Minibinder mutations against a GFA family protein

An arginine on a target loop, met by the starting binder through a salt bridge, side-chain packing and a backbone hydrogen bond, was the most distinctive residue of this site. The target was a GFA family protein from an unclassified Pseudoalteromonas, and the binder was a helical protein of 64 residues. All structures and outcomes described here were computed, and none was measured.

Target sequence: MELHGSCLCGGASYSVSGEVSGFYLCHCHRCQKSTGSAHGAIVFMDAAQLDWMRGEQLLTHYRVDDSRHEKCFCSVCGSSLPLLVEEQGVVMVPAGSVDNGELPQPNAHIFTSRQQGWQQYIALLPTYEEYPPKESK

Starting binder: QYSREELLRFFKIMMFMMEMMGSPNELYEEIKELYEEFLNDPDMDYEDVEKRFKKLMKEFSKSF

Backbone model:
Amino acid sequence: MELHGSCLCGGASYSVSGEVSGFYLCHCHRCQKSTGSAHGAIVFMDAAQLDWMRGEQLLTHYRVDDSRHEKCFCSVCGSSLPLLVEEQGVVMVPAGSVDNGELPQPNAHIFTSRQQGWQQYIALLPTYEEYPPKESK
Amino acid sequence: QYSREELLRFFKIMMFMMEMMGSPNELYEEIKELYEEFLNDPDMDYEDVEKRFKKLMKEFSKSF
Repeated sequence: MELHGSCLCGGASYSVSGEVSGFYLCHCHRCQKSTGSAHGAIVFMDAAQLDWMRGEQLLTHYRVDDSRHEKCFCSVCGSSLPLLVEEQGVVMVPAGSVDNGELPQPNAHIFTSRQQGWQQYIALLPTYEEYPPKESK
Repeated sequence: QYSREELLRFFKIMMFMMEMMGSPNELYEEIKELYEEFLNDPDMDYEDVEKRFKKLMKEFSKSF
């Protein structure tokens, strides 16, 4: 499988080829902080090759002290980008960075016990294809 | 009972979660050492490996 993606500003772009070995939606505190959202959405590509087509020099890495938590992001726009974990030969791909390639369904939500109160009933919210209706009378 | 292949896959999934969530380095190294030991010795006692793996998974969950 091959995935292609980029950051918000377009300054960095990548291709990842390999095998999808997992796709998880993690609700833990660090994933909330790291994304500024309800959860992280990470695709794990095993036996993978990560190639930077543009902007490898724009990448910034942050690692939480004395931990495995690391994020890679564009220094210009802050968009999360893939991270190669060399010890495992796996690439962690932020699902939202993917432009082309068919992602499988996520395997699971994990650590939902750490959800904030506003996240608890998201699946039950009304849905609109675009904007919600104007105020009803 | 898990097969050898299933247990090796569970190790990989745990290590993915540890990378994503940020396990303490020492705990990650304990899982990695157990994984490598099991990977390189097909005659290991699966019940012992499974017990040690579950203990580490429980410890990891306490971190989050």

That arginine, Arg68, paired with Glu19 in the binder's first helix, while binder Met20 lay against target Cys26, Ile42 and Phe44. Each variant mutated the binder and was compared with the reference, the best design up to that point.

Phe64Gln ranked worse than the start. The binder's terminal phenylalanine had rested on target Arg30 and Phe111, and polar glutamine probably replaced that ring poorly. The variant had no reliable pose, so its new contacts were unknown.

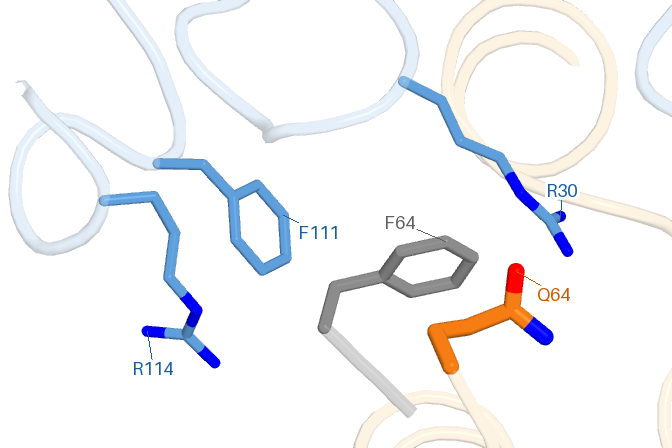
Phe64Gln on the reference pose near target Arg30, Phe111 and Arg114, with the old side chain gray, the new one orange and target residues blue. Dashes in these pictures mark polar contacts in a single prediction; the description keeps to bonds found in a majority of the models.

Met15Leu, in the first helix, had a negative predicted effect. Methionine had leaned on target Gln88, which shorter leucine may have struggled to reach, though the new complex was too uncertain to tell.

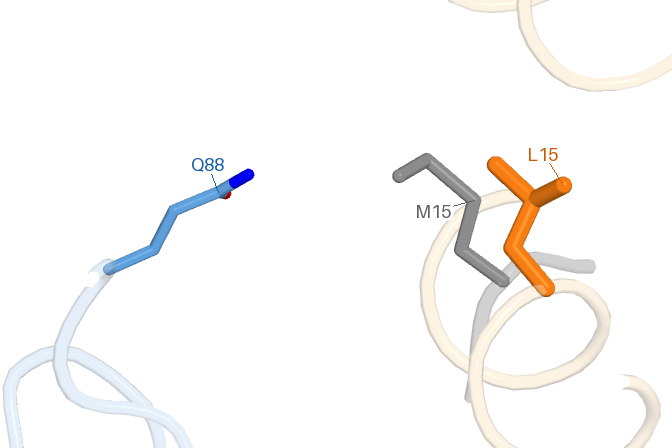
Met15Leu beside target Gln88.

Met21Leu ranked far worse. At the end of the first helix, methionine had fitted against target Cys26, Cys28 and Phe111. No dependable pose emerged, but because leucine is also hydrophobic, its branched shape was a likelier problem than its chemistry.

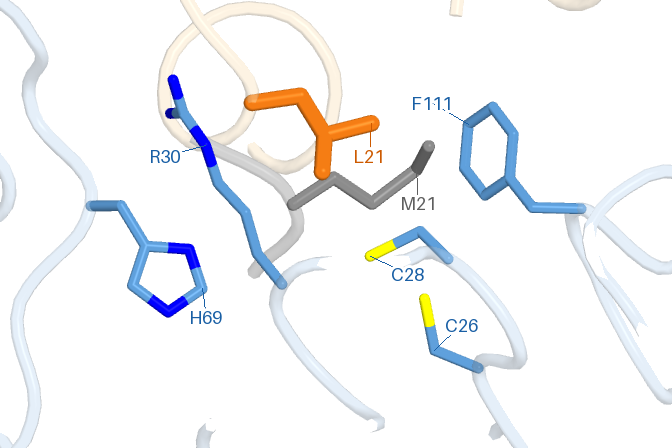
Met21Leu among target Cys26, Cys28 and Phe111.

Ser61Gly, in the third helix, left the ranking about the same and was not kept. Serine had only grazed target Arg114, and glycine made no lasting contact, suggesting a peripheral position. Elsewhere, binder Met20 picked up target Cys31.

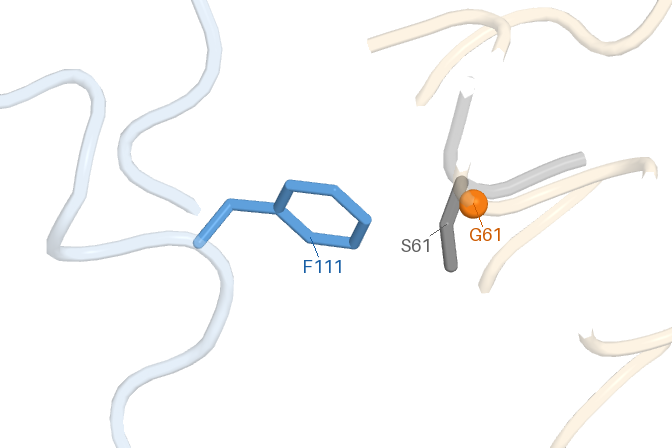
Ser61Gly near target Phe111.

Gly22Asn + Tyr28Trp ranked worse. Gly22, in the loop after the first helix, had hydrogen-bonded through its backbone to target Arg30. Tyr28, in the second helix, had lain against target Arg68 and hydrogen-bonded to Gln88. The variant could not be placed reliably, and neither mutation could be blamed alone.

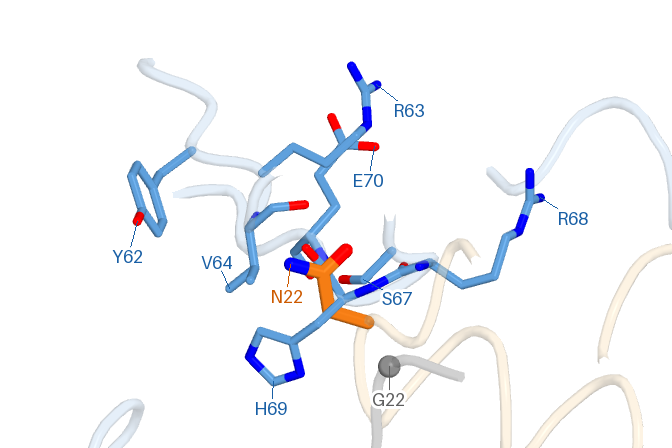
Gly22Asn on the reference pose, near target Ser67, Arg68 and His69.

For Glu19Lys + Tyr28Leu, the predicted effect was negative. Both original residues had contacted target Arg68 and Gln88. The pair reversed a charge and removed a hydrogen-bonding ring, and either could have contributed to the unresolved pose.

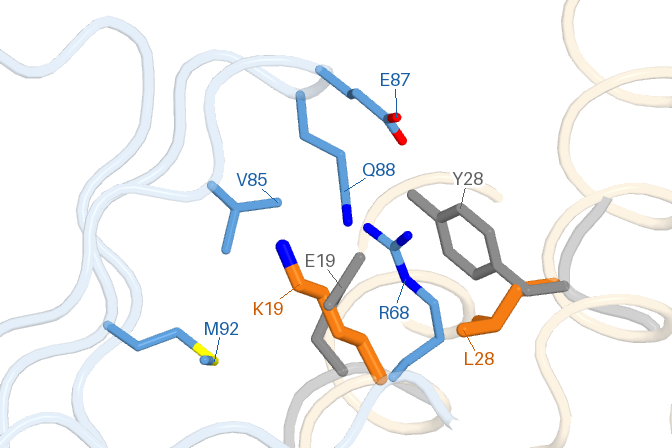
Glu19Lys + Tyr28Leu on the reference pose, near target Arg68 and Gln88.

Lys12Asp + Phe64Met ranked worse, with no clear placement. Lys12, in the first helix, had only brushed target Asp46 and Gln88. An acid near Asp46 might have been repelled, or the missing terminal ring might have mattered.

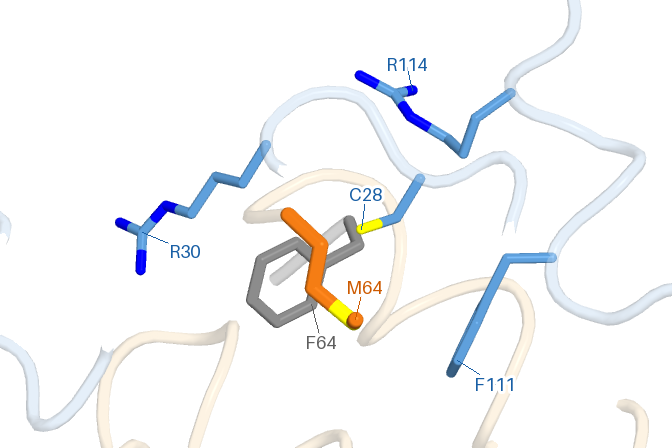
Phe64Met near target Arg30, Phe111 and Arg114.

Gly22Leu had a strongly negative predicted effect and gave no trustworthy pose. Glycine permits tight approaches and unusual backbone angles, so a bulky side chain plausibly disrupted the turn that had bonded to target Arg30.

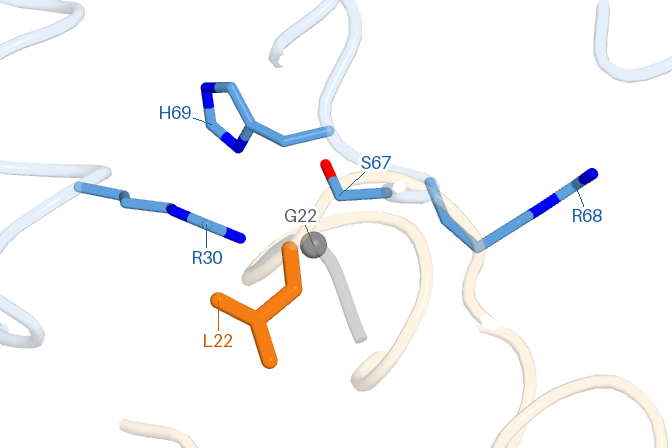
Gly22Leu on the reference pose, near target Arg30, Ser67 and His69.

Ile13Leu + Gly22Leu ranked far worse, again without a settled pose. Ile13, in the first helix, had scarcely reached target Tyr24. Since Gly22Leu alone had caused a large drop, this revealed little about position 13.

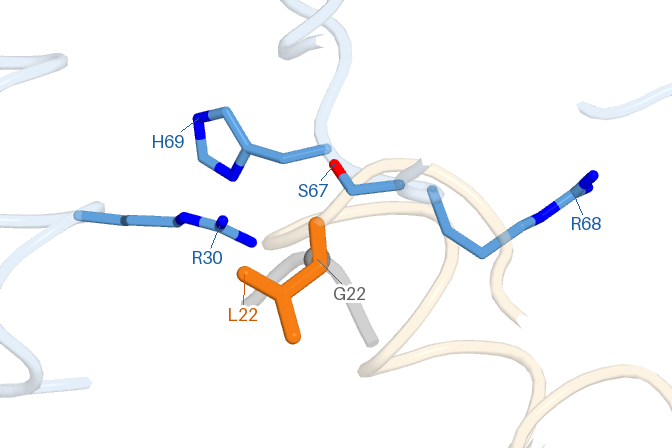
Gly22Leu from the double variant, on the reference pose near target Arg30 and Arg68.

Asn25Val, at the start of the second helix, ranked worse. Asparagine had touched target Asp66 and Ser67, hydrogen-bonding to Asp66 through both backbone and side chain. Valine's side chain cannot hydrogen-bond, but without a reliable pose the cause stayed open.

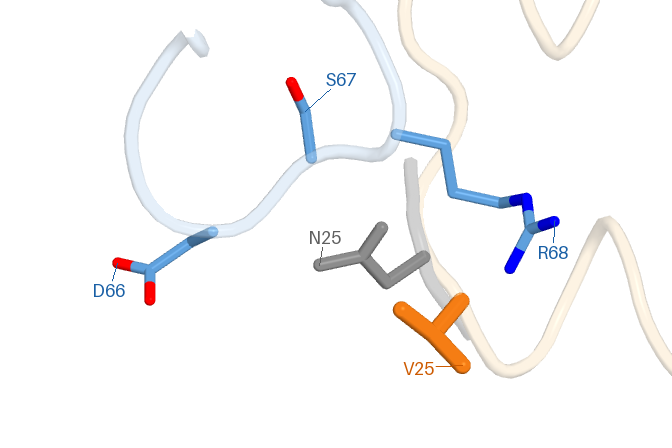
Asn25Val beside target Asp66, Ser67 and Arg68.

On its own, Glu19Lys had a negative predicted effect. Besides pairing with target Arg68, glutamate had touched Val85 and Met92. The new pose was uncertain, but repulsion between lysine and the arginine was a reasonable explanation.

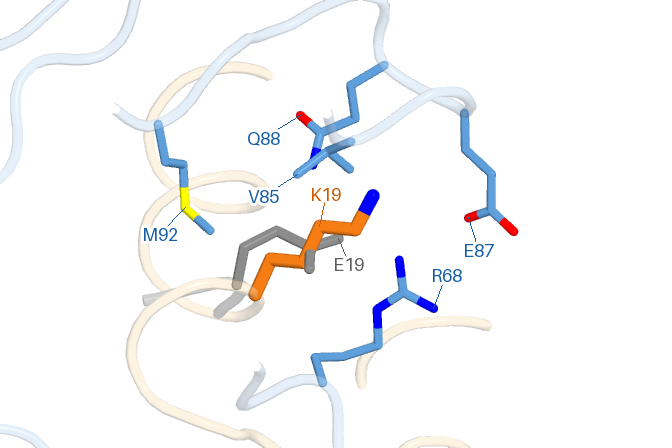
Glu19Lys on the reference pose, near target Arg68, Val85 and Met92.

Met15Gln + Met18Asp ranked worse and could not be positioned with confidence. These first-helix methionines had met target Gln88 and, faintly, Arg68, respectively. Lost hydrophobic surface or aspartate's poor fit to helices could have been responsible.

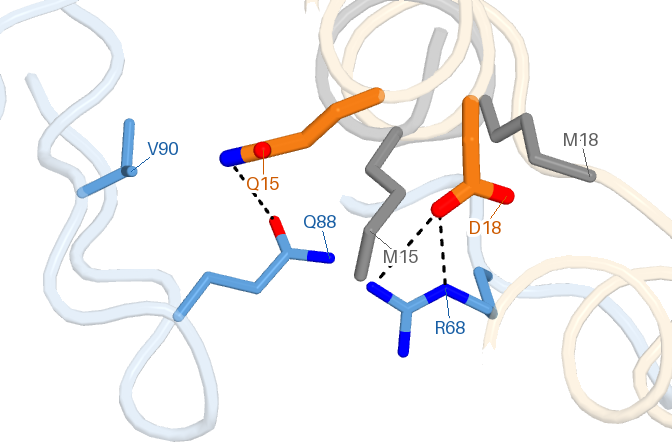
Met15Gln + Met18Asp near target Arg68, Gln88 and Val90.

The predicted effect of Lys12Glu + Phe64Tyr was negative, and the pose was doubtful. Tyrosine kept the ring that had met target Arg30 and Phe111 but added a hydroxyl. Either that group or the new acid near target Asp46 could have been unwelcome.

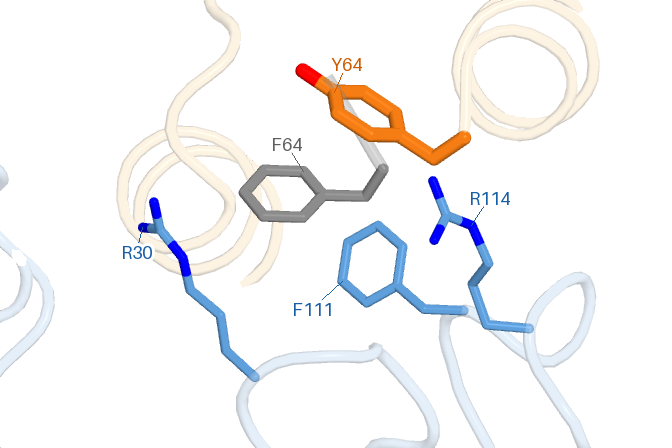
Phe64Tyr near target Arg30, Phe111 and Arg114.

Phe16Asn + Met21Ala ranked better and became the reference. In the first helix, Phe16 had covered target Ser21, Phe44 and Val90, whereas asparagine touched only Phe44. Binder Ala21 gave up target Cys26, kept Cys28 and Phe111, and added a backbone hydrogen bond to Arg30. Binder Met20 also reached target Gly40 and Met92, and binder Gly22 bonded to target Ser67. Smaller side chains may have let the helix and loop settle closer, although neither mutation was tested alone.

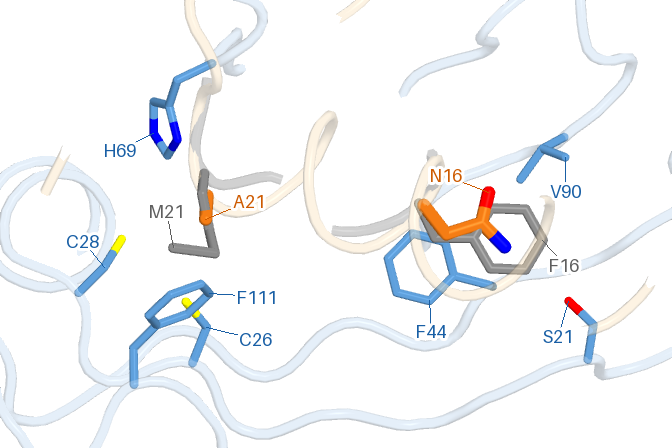
Phe16Asn + Met21Ala near target Cys26, Cys28, Phe44 and Phe111.

Ser23Asp + Tyr28His ranked far worse than the new reference and left no credible pose. Both original residues had held target Arg68, the loop serine by a bond between backbones and the tyrosine by packing. An acid near arginine was evidently not enough, and a distorted loop or the smaller ring might have explained the drop.

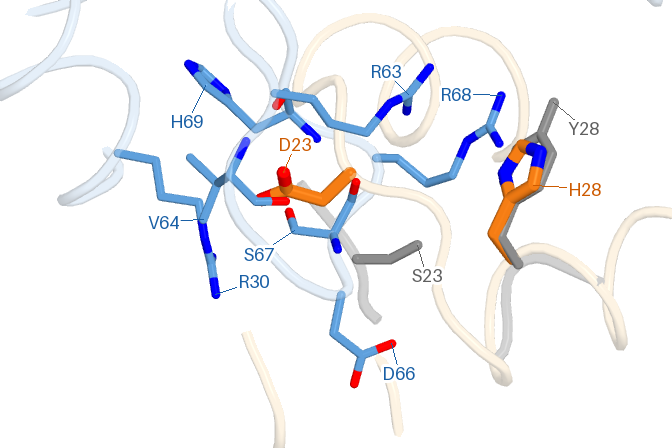
Ser23Asp + Tyr28His on the reference pose, near target Asp66, Ser67 and Arg68.

Glu19Tyr had an essentially neutral predicted effect and was not carried forward. Tyrosine lost the salt bridge but hydrogen-bonded to target Arg68 and Glu87, and lay against both as well as Val85 and Gln88. Binder Glu29 formed its own salt bridge with Arg68, binder Asn25 switched its hydrogen bond from target Asp66 to Arg68, and binder Met20 lost target Met92. These gains and losses may have roughly cancelled.

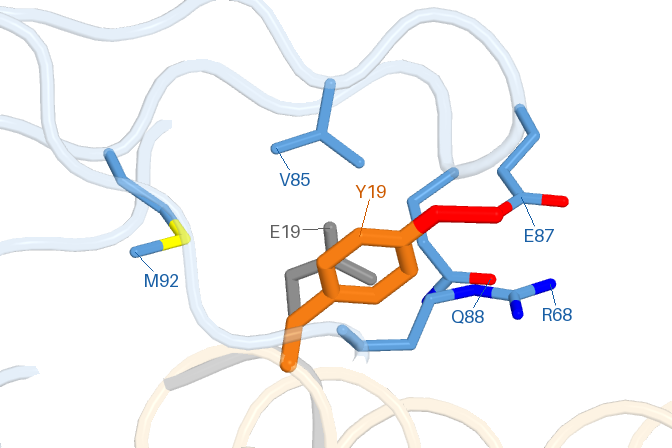
Glu19Tyr among target Arg68, Val85, Glu87 and Gln88.

Asn25Val, now made on the design carrying Phe16Asn + Met21Ala, ranked better and became the reference. Valine still touched target Asp66 and Ser67. It traded asparagine's side-chain hydrogen bond to Asp66 for one between the backbones, which the preceding reference had lacked. The starting design already had that backbone bond, which may explain why the same mutation had ranked worse there.

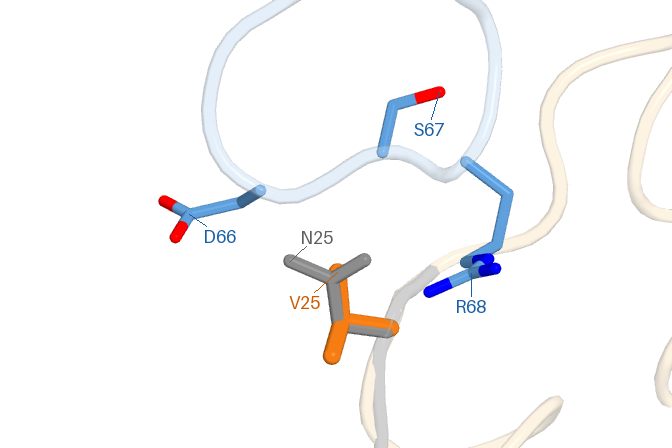
Asn25Val beside target Asp66, Ser67 and Arg68.

Met17Ile + Glu19Leu had a positive predicted effect, and both mutations were kept. In the first helix, isoleucine preserved methionine's contacts with target Tyr24 and Ile110. Leucine stayed against target Arg68 and Val85 but lost Met92 and the salt bridge, while binder Tyr28 gained packing with target Gln88. Leucine may have suited Val85 and the arginine's nonpolar stem, but the contacts did not clearly explain the gain, and neither mutation could be credited separately.

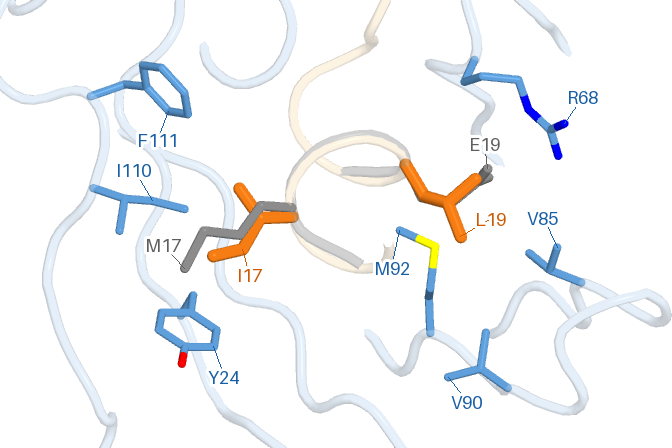
Met17Ile + Glu19Leu near target Tyr24, Arg68, Val85 and Ile110.

This variant was the best overall. Carrying Phe16Asn + Met17Ile + Glu19Leu + Met21Ala + Asn25Val, it ranked far better than the start and had a confidently predicted interface.

Final binder: QYSREELLRFFKIMMNIMLMAGSPVELYEEIKELYEEFLNDPDMDYEDVEKRFKKLMKEFSKSF

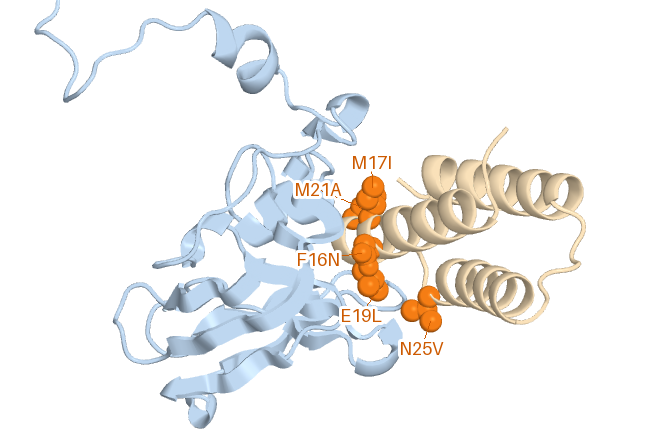
The final complex, with the target pale blue, the binder pale orange and side chains that differ from the start as orange spheres.

For this target, the predictions favored a largely hydrophobic first helix centered on binder Met20, which was never mutated and touched a broad patch including target Tyr24, Cys26, Ile42 and Phe44. Binder Ile13 and Ile17 extended the cover over Tyr24. The smaller Asn16 and Ala21 were favored as a pair. Beyond them, binder Gly22, Ser23 and Val25 made backbone hydrogen bonds to the target loop from Asp66 to Arg68, with valine preferred only after that pair was in place. Target Arg68 did not require an acid at binder position 19, since Leu19 and Tyr28 could flank it while Glu29 supplied the salt bridge. At the binder's far end, Phe60 and Phe64 met target Phe111, and every variant replacing Phe64 ranked worse. The predictions argued most strongly against leucine at binder positions 21 and 22, and also against lysine at 19 and leucine at 15.